# Substitutions in a minibinder against a bacterial EndoU domain

The surface covered by the binder was a patchwork of strands, loops and helices, where charged side chains lay beside aromatic and aliphatic ones. It belongs to an EndoU nuclease domain-containing protein from Pseudoalteromonas sp. HM-SA03. The binder was a helical miniprotein of 65 residues.

Target sequence: MPGTVNSQLVSEQIKRLDTEGHASVRHGGPNRVTKKQLVDRALRGKDPASGTIYDAYRKNPDGSPALHRVGRSASAFSSDEALIRADSYIKSTKSFNLLTKKAKVNKEPFVEIQIPLEDIFGSNYRSAVRGITRLGSKKNPTGYEVTDFSNGNAKAIYLIEDGNIKLHTLYPELKK

Starting binder sequence: MFNDESDNDEVVSAIYFLIDEYIKSGGDEKILKIILKILEYVESDEYDLVKKKINWAKRVVEENR

Co-folded model of the target and the binder:
Amino acid sequence: MPGTVNSQLVSEQIKRLDTEGHASVRHGGPNRVTKKQLVDRALRGKDPASGTIYDAYRKNPDGSPALHRVGRSASAFSSDEALIRADSYIKSTKSFNLLTKKAKVNKEPFVEIQIPLEDIFGSNYRSAVRGITRLGSKKNPTGYEVTDFSNGNAKAIYLIEDGNIKLHTLYPELKK
Amino acid sequence: MFNDESDNDEVVSAIYFLIDEYIKSGGDEKILKIILKILEYVESDEYDLVKKKINWAKRVVEENR
Repeated sequence: MPGTVNSQLVSEQIKRLDTEGHASVRHGGPNRVTKKQLVDRALRGKDPASGTIYDAYRKNPDGSPALHRVGRSASAFSSDEALIRADSYIKSTKSFNLLTKKAKVNKEPFVEIQIPLEDIFGSNYRSAVRGITRLGSKKNPTGYEVTDFSNGNAKAIYLIEDGNIKLHTLYPELKK
Repeated sequence: MFNDESDNDEVVSAIYFLIDEYIKSGGDEKILKIILKILEYVESDEYDLVKKKINWAKRVVEENR
């Protein structure tokens, strides 16, 4: 019974996130972003959203497909619930409220917010996140390792469009 | 890589514009921070944000002149 209600609420929130941006398609739970997709992204530059090396959301000015740009690590949450919890937590913070108010006044197109994963998920925060880090270069990968998110952050980007705030993306990030 | 060459031209042109404004301003730290942030997004998978940030930066620079 409780799991069924939670599943409906999760599904509704994921639908909302899909209309707002690509956080779920690129960083959601295993049924949205598989381990294989994280490996393919980190090693081969494949966009989980398109299944190819081309970006699902970006085109070149001439309308041709744009290559998906990737760093050395690909990350996601361990579940859709974890992604949704991170979004909800960030929206409840003073930092979110202050930064979005300032951005609206300054007509900024988006805000970037970083919140420690431990603040969101508690001491077991590593179980809430997943990641693959490429070994070697993008052209000549030599393997991969599971990403260590010790002291890591959730990084969120919120678009501000006509006064509306939309989650563009949200993912686990390594501490710098 | 080379198939996003026209985006690179627009981004490079915008970065040169902002560098020029940085020099003209006598080293305005706000402009430098904007340039560094744009370069960060160019290197990340959030490349679509580069154009949004550039358009905003041009407005900010023009409004403060």

All structures and outcomes here were computed, and none has been tested by experiment. Each candidate carried one substitution and was compared with the working design, the best sequence up to that point.

## 1. Lys52 to Met

Lys52, in the binder's third helix, lay against the target's Pro109, Phe110 and Leu159. The predicted outcome of substituting Met was no change in engagement of the target, so the working design kept Lys.

Met still touched Phe110 and Leu159, though not Pro109. Lysine has a long hydrocarbon stem beneath its charge, and methionine probably offered this nonpolar patch much the same surface.

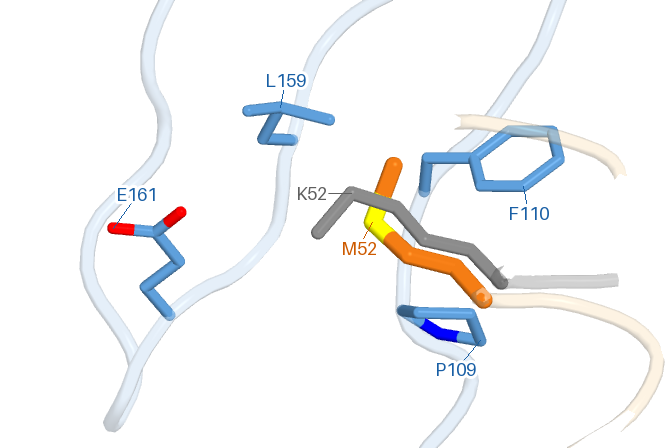
Lys52 to Met beside the target's Pro109, Phe110, Leu159 and Glu161, with the old side chain gray, the new one orange and target residues blue. Dashes in these pictures mark polar contacts in a single prediction; a bond that most other predictions lack is treated as absent in the text.

## 2. Asp45 to Glu

Asp45, near the start of the third helix, formed a salt bridge with the target's Arg41. In predicted binding, the Glu variant outperformed the working design and took its place.

Glu kept that bridge. Nearby, the binder's Glu46 gained a hydrogen bond and packing with the target's Tyr171, and its Asp48 met the target's Arg58, while its Asp7 lost a bridge to that arginine. The extra methylene may have let the acid reach Arg41 with the helix better seated.

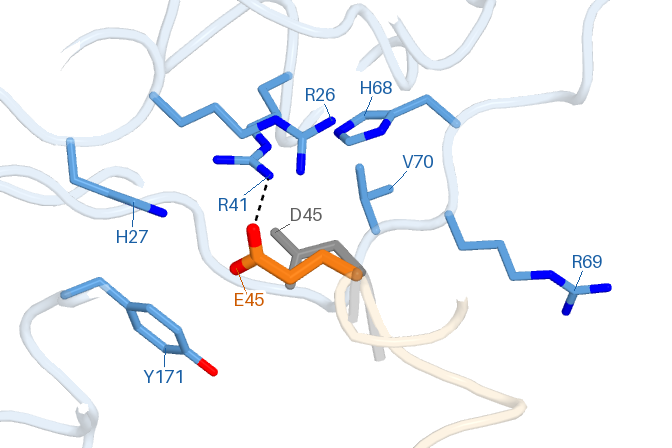
Asp45 to Glu among the target's Arg26, His27, Arg41 and Tyr171.

## 3. Glu40 to Ala

Glu40, in the second helix, paired with the target's Lys155 but also sat near the like charge of the target's Glu112. The computed effect of Ala on binding was detrimental, and Glu stayed.

Ala made no lasting contact, and the binder's Glu46 lost its hydrogen bond to the target's Tyr171 while gaining contact with Thr169. In this pose, the attraction to Lys155 apparently mattered more than the repulsion from Glu112.

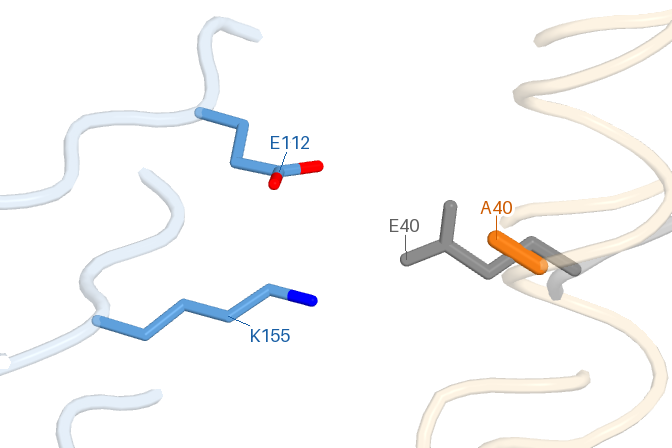
Glu40 to Ala near the target's Glu112 and Lys155.

## 4. Lys52 to Pro

In the working design, Lys52 rested against the target's Pro109 and Phe110. With Pro there, binding was predicted to get much weaker, and the candidate was dropped.

The binder could not be placed reliably, so there were no new contacts to read. Proline lacks the amide hydrogen needed for helical hydrogen bonding. Since Met had been tolerated, a disrupted helix was a likelier cause than the missing charge.

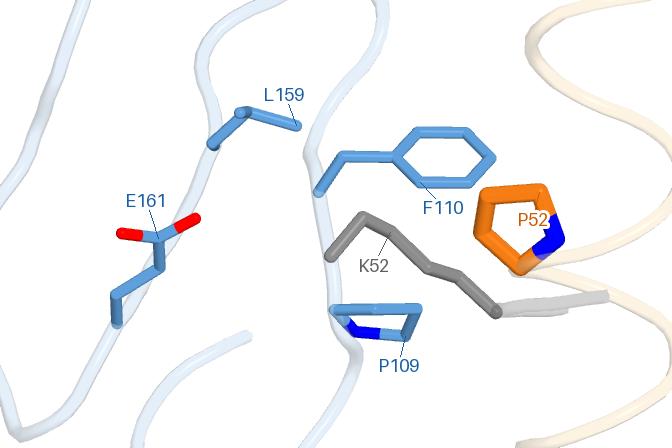
Lys52 to Pro beside the target's Pro109, Phe110, Leu159 and Glu161.

## 5. Glu46 to Tyr

Glu46, in the third helix, bridged to the target's Lys155, touched Ile157 and Tyr171, and hydrogen-bonded to the latter. The modelled outcome of substituting Tyr was a large improvement in engagement, and this became the working design.

Tyr hydrogen-bonded to Lys155 and Tyr171 and lay against Ile157. Its ring plausibly suited the isoleucine better than an acid did, while its hydroxyl served the polar neighbors.

The pose also shifted. The binder's Asp4 engaged the target's Arg69 and Lys138, and its Glu5 reached Ser137. The binder's Lys37 lost its bridge to the target's Glu112, and its Glu40 left that like charge behind. Some of the gain may have come from this resettling.

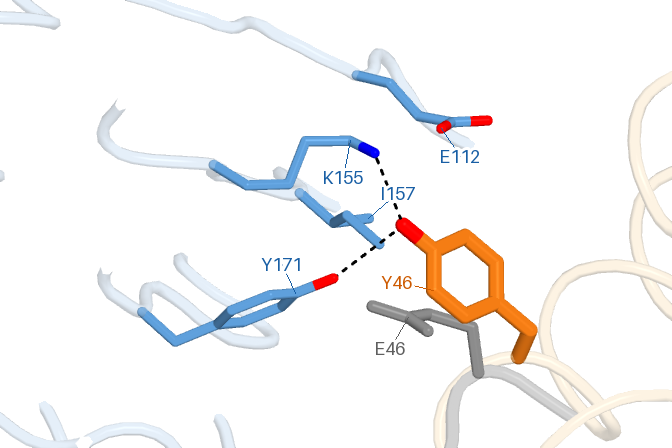
Glu46 to Tyr among the target's Glu112, Lys155, Ile157 and Tyr171.

## 6. Asn3 to Ser

Asn3, in the binder's N-terminal loop, had no persistent contact with the target. The Ser variant's predicted binding paralleled that of the working design, which stayed as it was.

Ser found no steady partner either. Exchanging small polar residues away from the target presumably left the interface undisturbed.

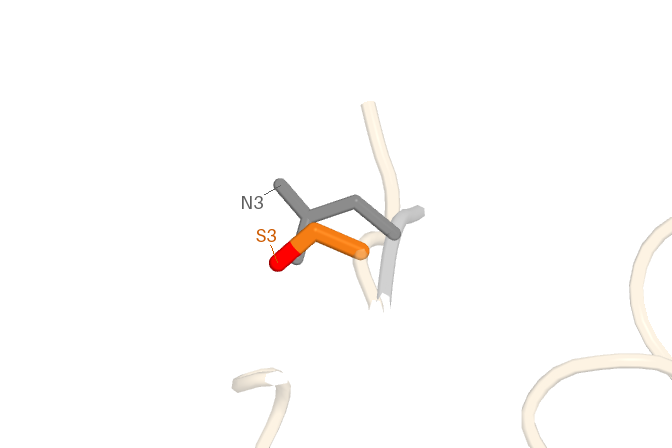
Asn3 to Ser, with no target residue near enough to be drawn.

## 7. Asp9 to Glu

Asp9, in the first helix, formed a salt bridge with the target's Lys176 and lay near the like-charged Glu173. The computed effect of Glu on binding was neutral, so Asp was retained.

Glu only grazed Lys176. Losing an attraction and a repulsion together may have balanced out, or neither may have mattered much.

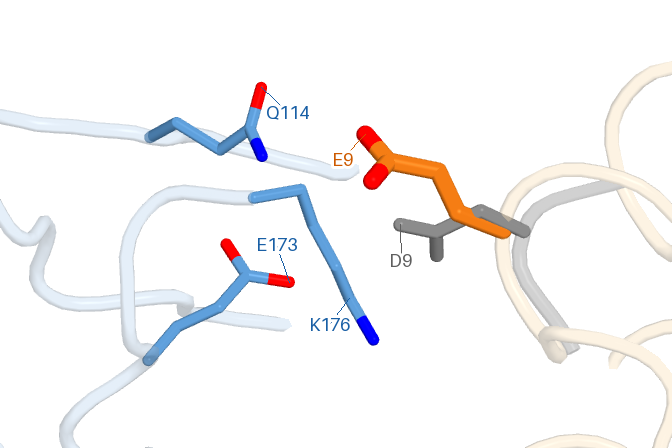
Asp9 to Glu near the target's Gln114, Glu173 and Lys176.

## 8. Tyr16 to Arg

Tyr16, also in the first helix, leaned on the target's Glu112 and hydrogen-bonded to it. The likely effect of Arg, as modelled, was weaker binding, and Tyr stayed.

Arg formed a salt bridge with Glu112, the binder's Tyr46 also reached that residue, and its Lys53 paired with the target's Glu108. These gains did not explain the loss. Perhaps the rigid ring had supplied a fit that a flexible side chain could not.

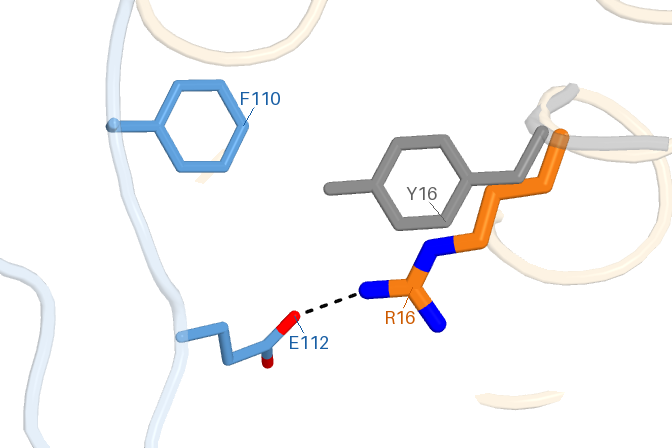
Tyr16 to Arg beside the target's Phe110 and Glu112.

## 9. Ser44 to Glu

Ser44, at the start of the third helix, hydrogen-bonded to the backbone of the target's Leu67 and Arg69 and nestled against His68 and Arg69. Its own backbone also bonded to that of Arg69. The predicted outcome of substituting Glu was a large loss of engagement, and it was not kept.

Glu preserved the bond between backbones and the His68 contact, and bridged to the target's Arg41. However, it lost the side-chain hydrogen bonds and approached the target's negatively charged Asp55. The site probably needed a small hydroxyl that could tuck against the loop.

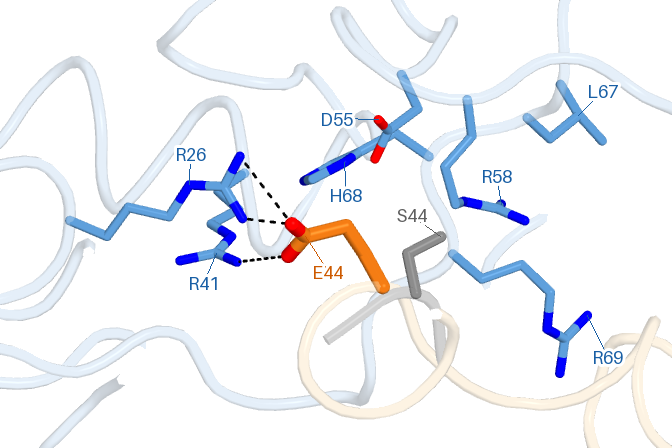
Ser44 to Glu among the target's Arg41, Asp55, Leu67, His68 and Arg69.

## 10. Val42 to Ala

Val42, in the loop before the third helix, only brushed the target's Arg58 and Arg69. In predicted binding, the Ala variant underperformed the working design by a wide margin and was set aside.

Ala skimmed Arg69, and the pose shifted. The binder's Asp4 and Glu5 lost contacts with the target's Arg69, Ser137 and Lys138, while older pairings returned, including the binder's Glu40 beside the target's Glu112. Valine's slight contacts could hardly explain this, so it may have been bracing the binder's own loop.

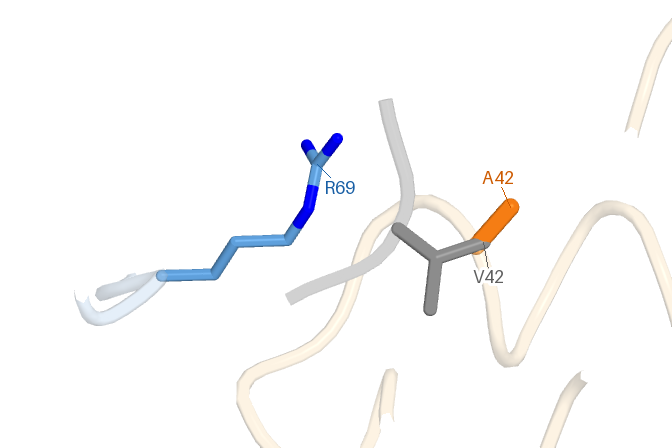
Val42 to Ala next to the target's Arg69.

## 11. Glu43 to Tyr

Glu43, in the same loop, touched the target's Val70 and hydrogen-bonded to the backbone of Gly71. With Tyr, the modelled effect on binding was neutral, and the working design kept Glu.

Tyr lay along the target's Arg69, Val70 and Gly71 without that hydrogen bond, and the binder's Glu5 lost touch with the target's Ser137. Broader packing seemed to make up for what was lost.

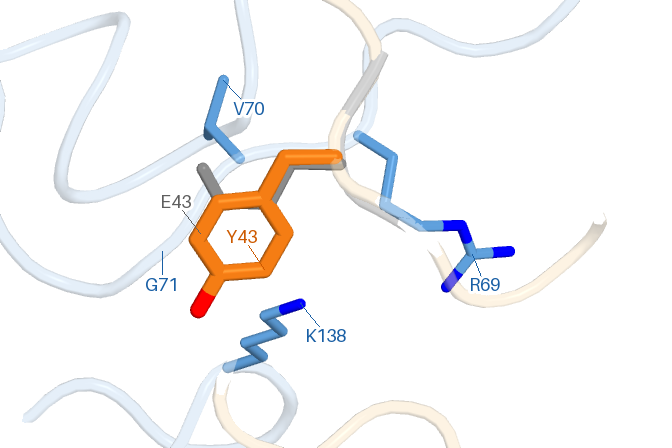
Glu43 to Tyr along the target's Arg69, Val70 and Gly71.

## 12. Glu40 to Tyr

In the pose adopted with Tyr46, Glu40 had only marginal contact with the target's Arg69. With Tyr at position 40, binding was expected to get neither stronger nor weaker, so Glu remained.

The new residue made a backbone hydrogen bond to Arg69, and polar contacts appeared elsewhere, including one from the binder's Glu5 to the target's Arg134, without net benefit. Unlike in candidate 3, Glu40 had no bridge to the target's Lys155 to lose, which probably made it replaceable.

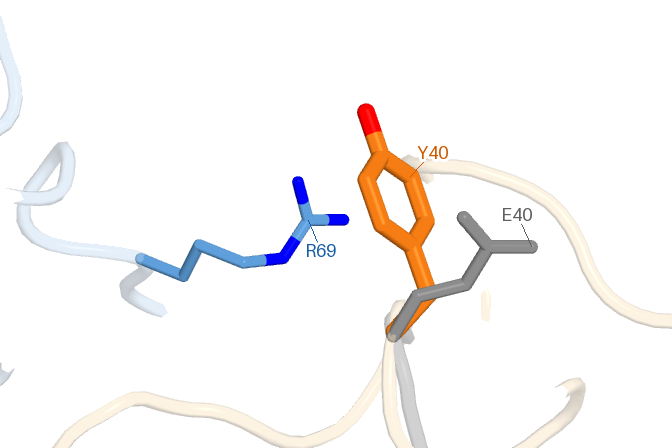
Glu40 to Tyr near the target's Arg69.

## 13. Glu45 to Leu

By now, Glu45 formed salt bridges with the target's Arg26 and Arg41 and hydrogen bonds with His27 and Thr169. The computed outcome of substituting Leu was a large loss of engagement, and Glu was retained.

The pose shifted, leaving Leu in glancing contact with the target's Arg69, Val70 and Gly71, and the binder's Asp4 and Glu5 lost contacts. A hydrocarbon cannot pair with arginines or accept hydrogen bonds, so the substitution likely removed an anchor.

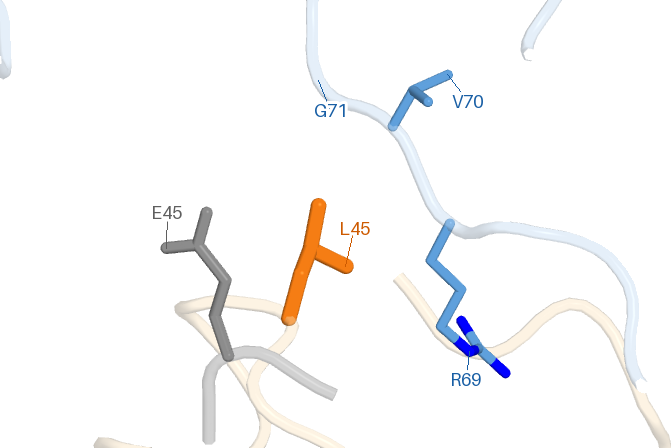
Glu45 to Leu, with the old binder laid onto the new pose, near the target's Arg69, Val70 and Gly71.

## 14. Leu49 to Thr

Leu49, in the third helix, sat against the target's Phe110, Ile157 and His168. The Thr variant's predicted binding fell far below that of the working design, and Leu stayed.

No trustworthy pose emerged. Threonine is shorter, more polar and less suited to helices than leucine, so it probably failed to fill this largely hydrophobic patch.

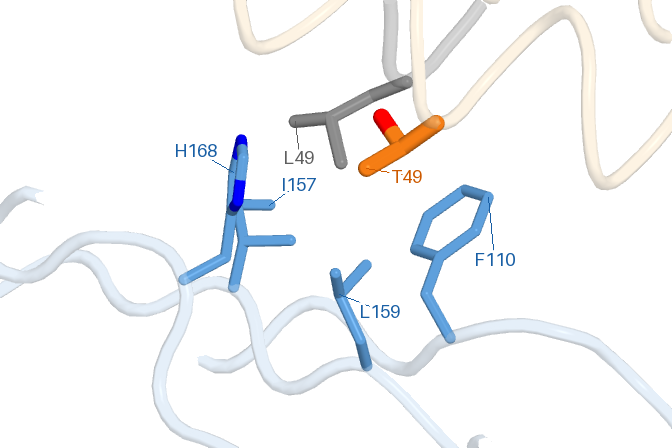
Leu49 to Thr beside the target's Phe110, Ile157, Leu159 and His168.

## 15. Glu40 to Arg

Glu40 still made only slight contact with the target's Arg69. The predicted effect of Arg on binding was neutral, leaving the working design unchanged.

Like Tyr, Arg made a backbone hydrogen bond to Arg69, and the binder's Ser44 gained a hydrogen bond to the target's Arg58. Tolerance of a reversed charge suggested that this side chain mattered little in the current pose.

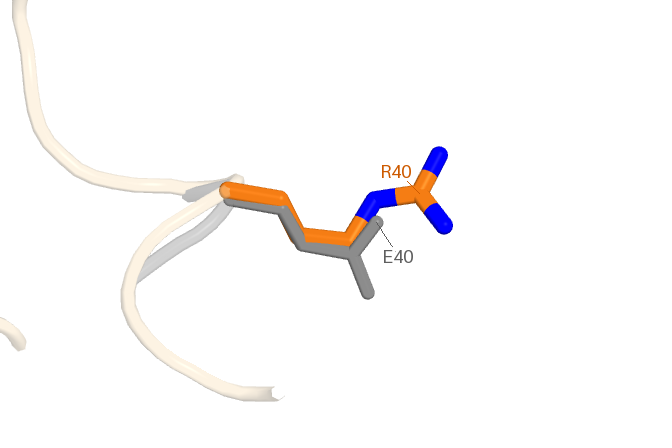
Glu40 to Arg, with no target residue close enough to be drawn.

## The final design

The best design overall was candidate 5, carrying Asp45 to Glu and Glu46 to Tyr. It had a confidently modelled interface and was predicted to bind far better than the starting sequence.

Final binder sequence: MFNDESDNDEVVSAIYFLIDEYIKSGGDEKILKIILKILEYVESEYYDLVKKKINWAKRVVEENR

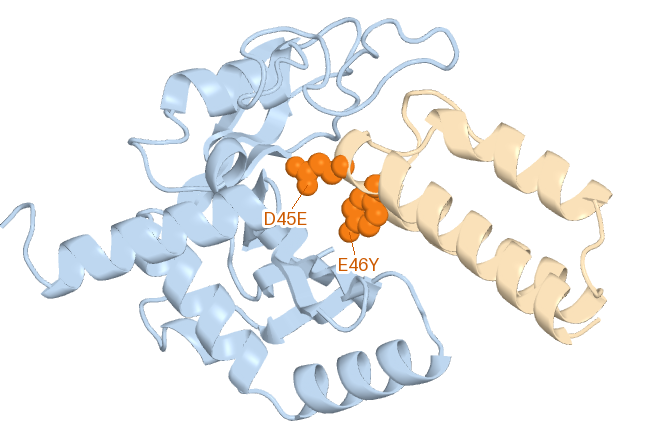
The final complex, with the target pale blue, the binder pale orange and the side chains that differ from the start as orange spheres.

## What this target wants from a binder

The predictions favored an interface centered on the binder's third helix. They preferred a small hydroxyl at position 44 against the target's Leu67 to Arg69 loop, and a long acid at 45 for the target's Arg26 and Arg41. They also favored tyrosine at 46 for the target's Lys155, Ile157 and Tyr171, and a leucine-sized hydrophobe at 49 against its Phe110, Ile157 and His168. Position 52 accepted either long, helix-compatible side chain, Lys or Met. Outside that helix, the binder's Tyr16 and Val42 were worth keeping, whereas positions 3, 9, 43 and, in the final pose, 40 tolerated the substitutions tried.

The predictions disfavored proline in the third helix, a larger acid at 44, a hydrocarbon at 45 and smaller residues at 42 or 49. They also argued against trading a well-fitted side chain for a salt bridge, since new charge pairs at 16 and 44 both came with weaker modelled binding.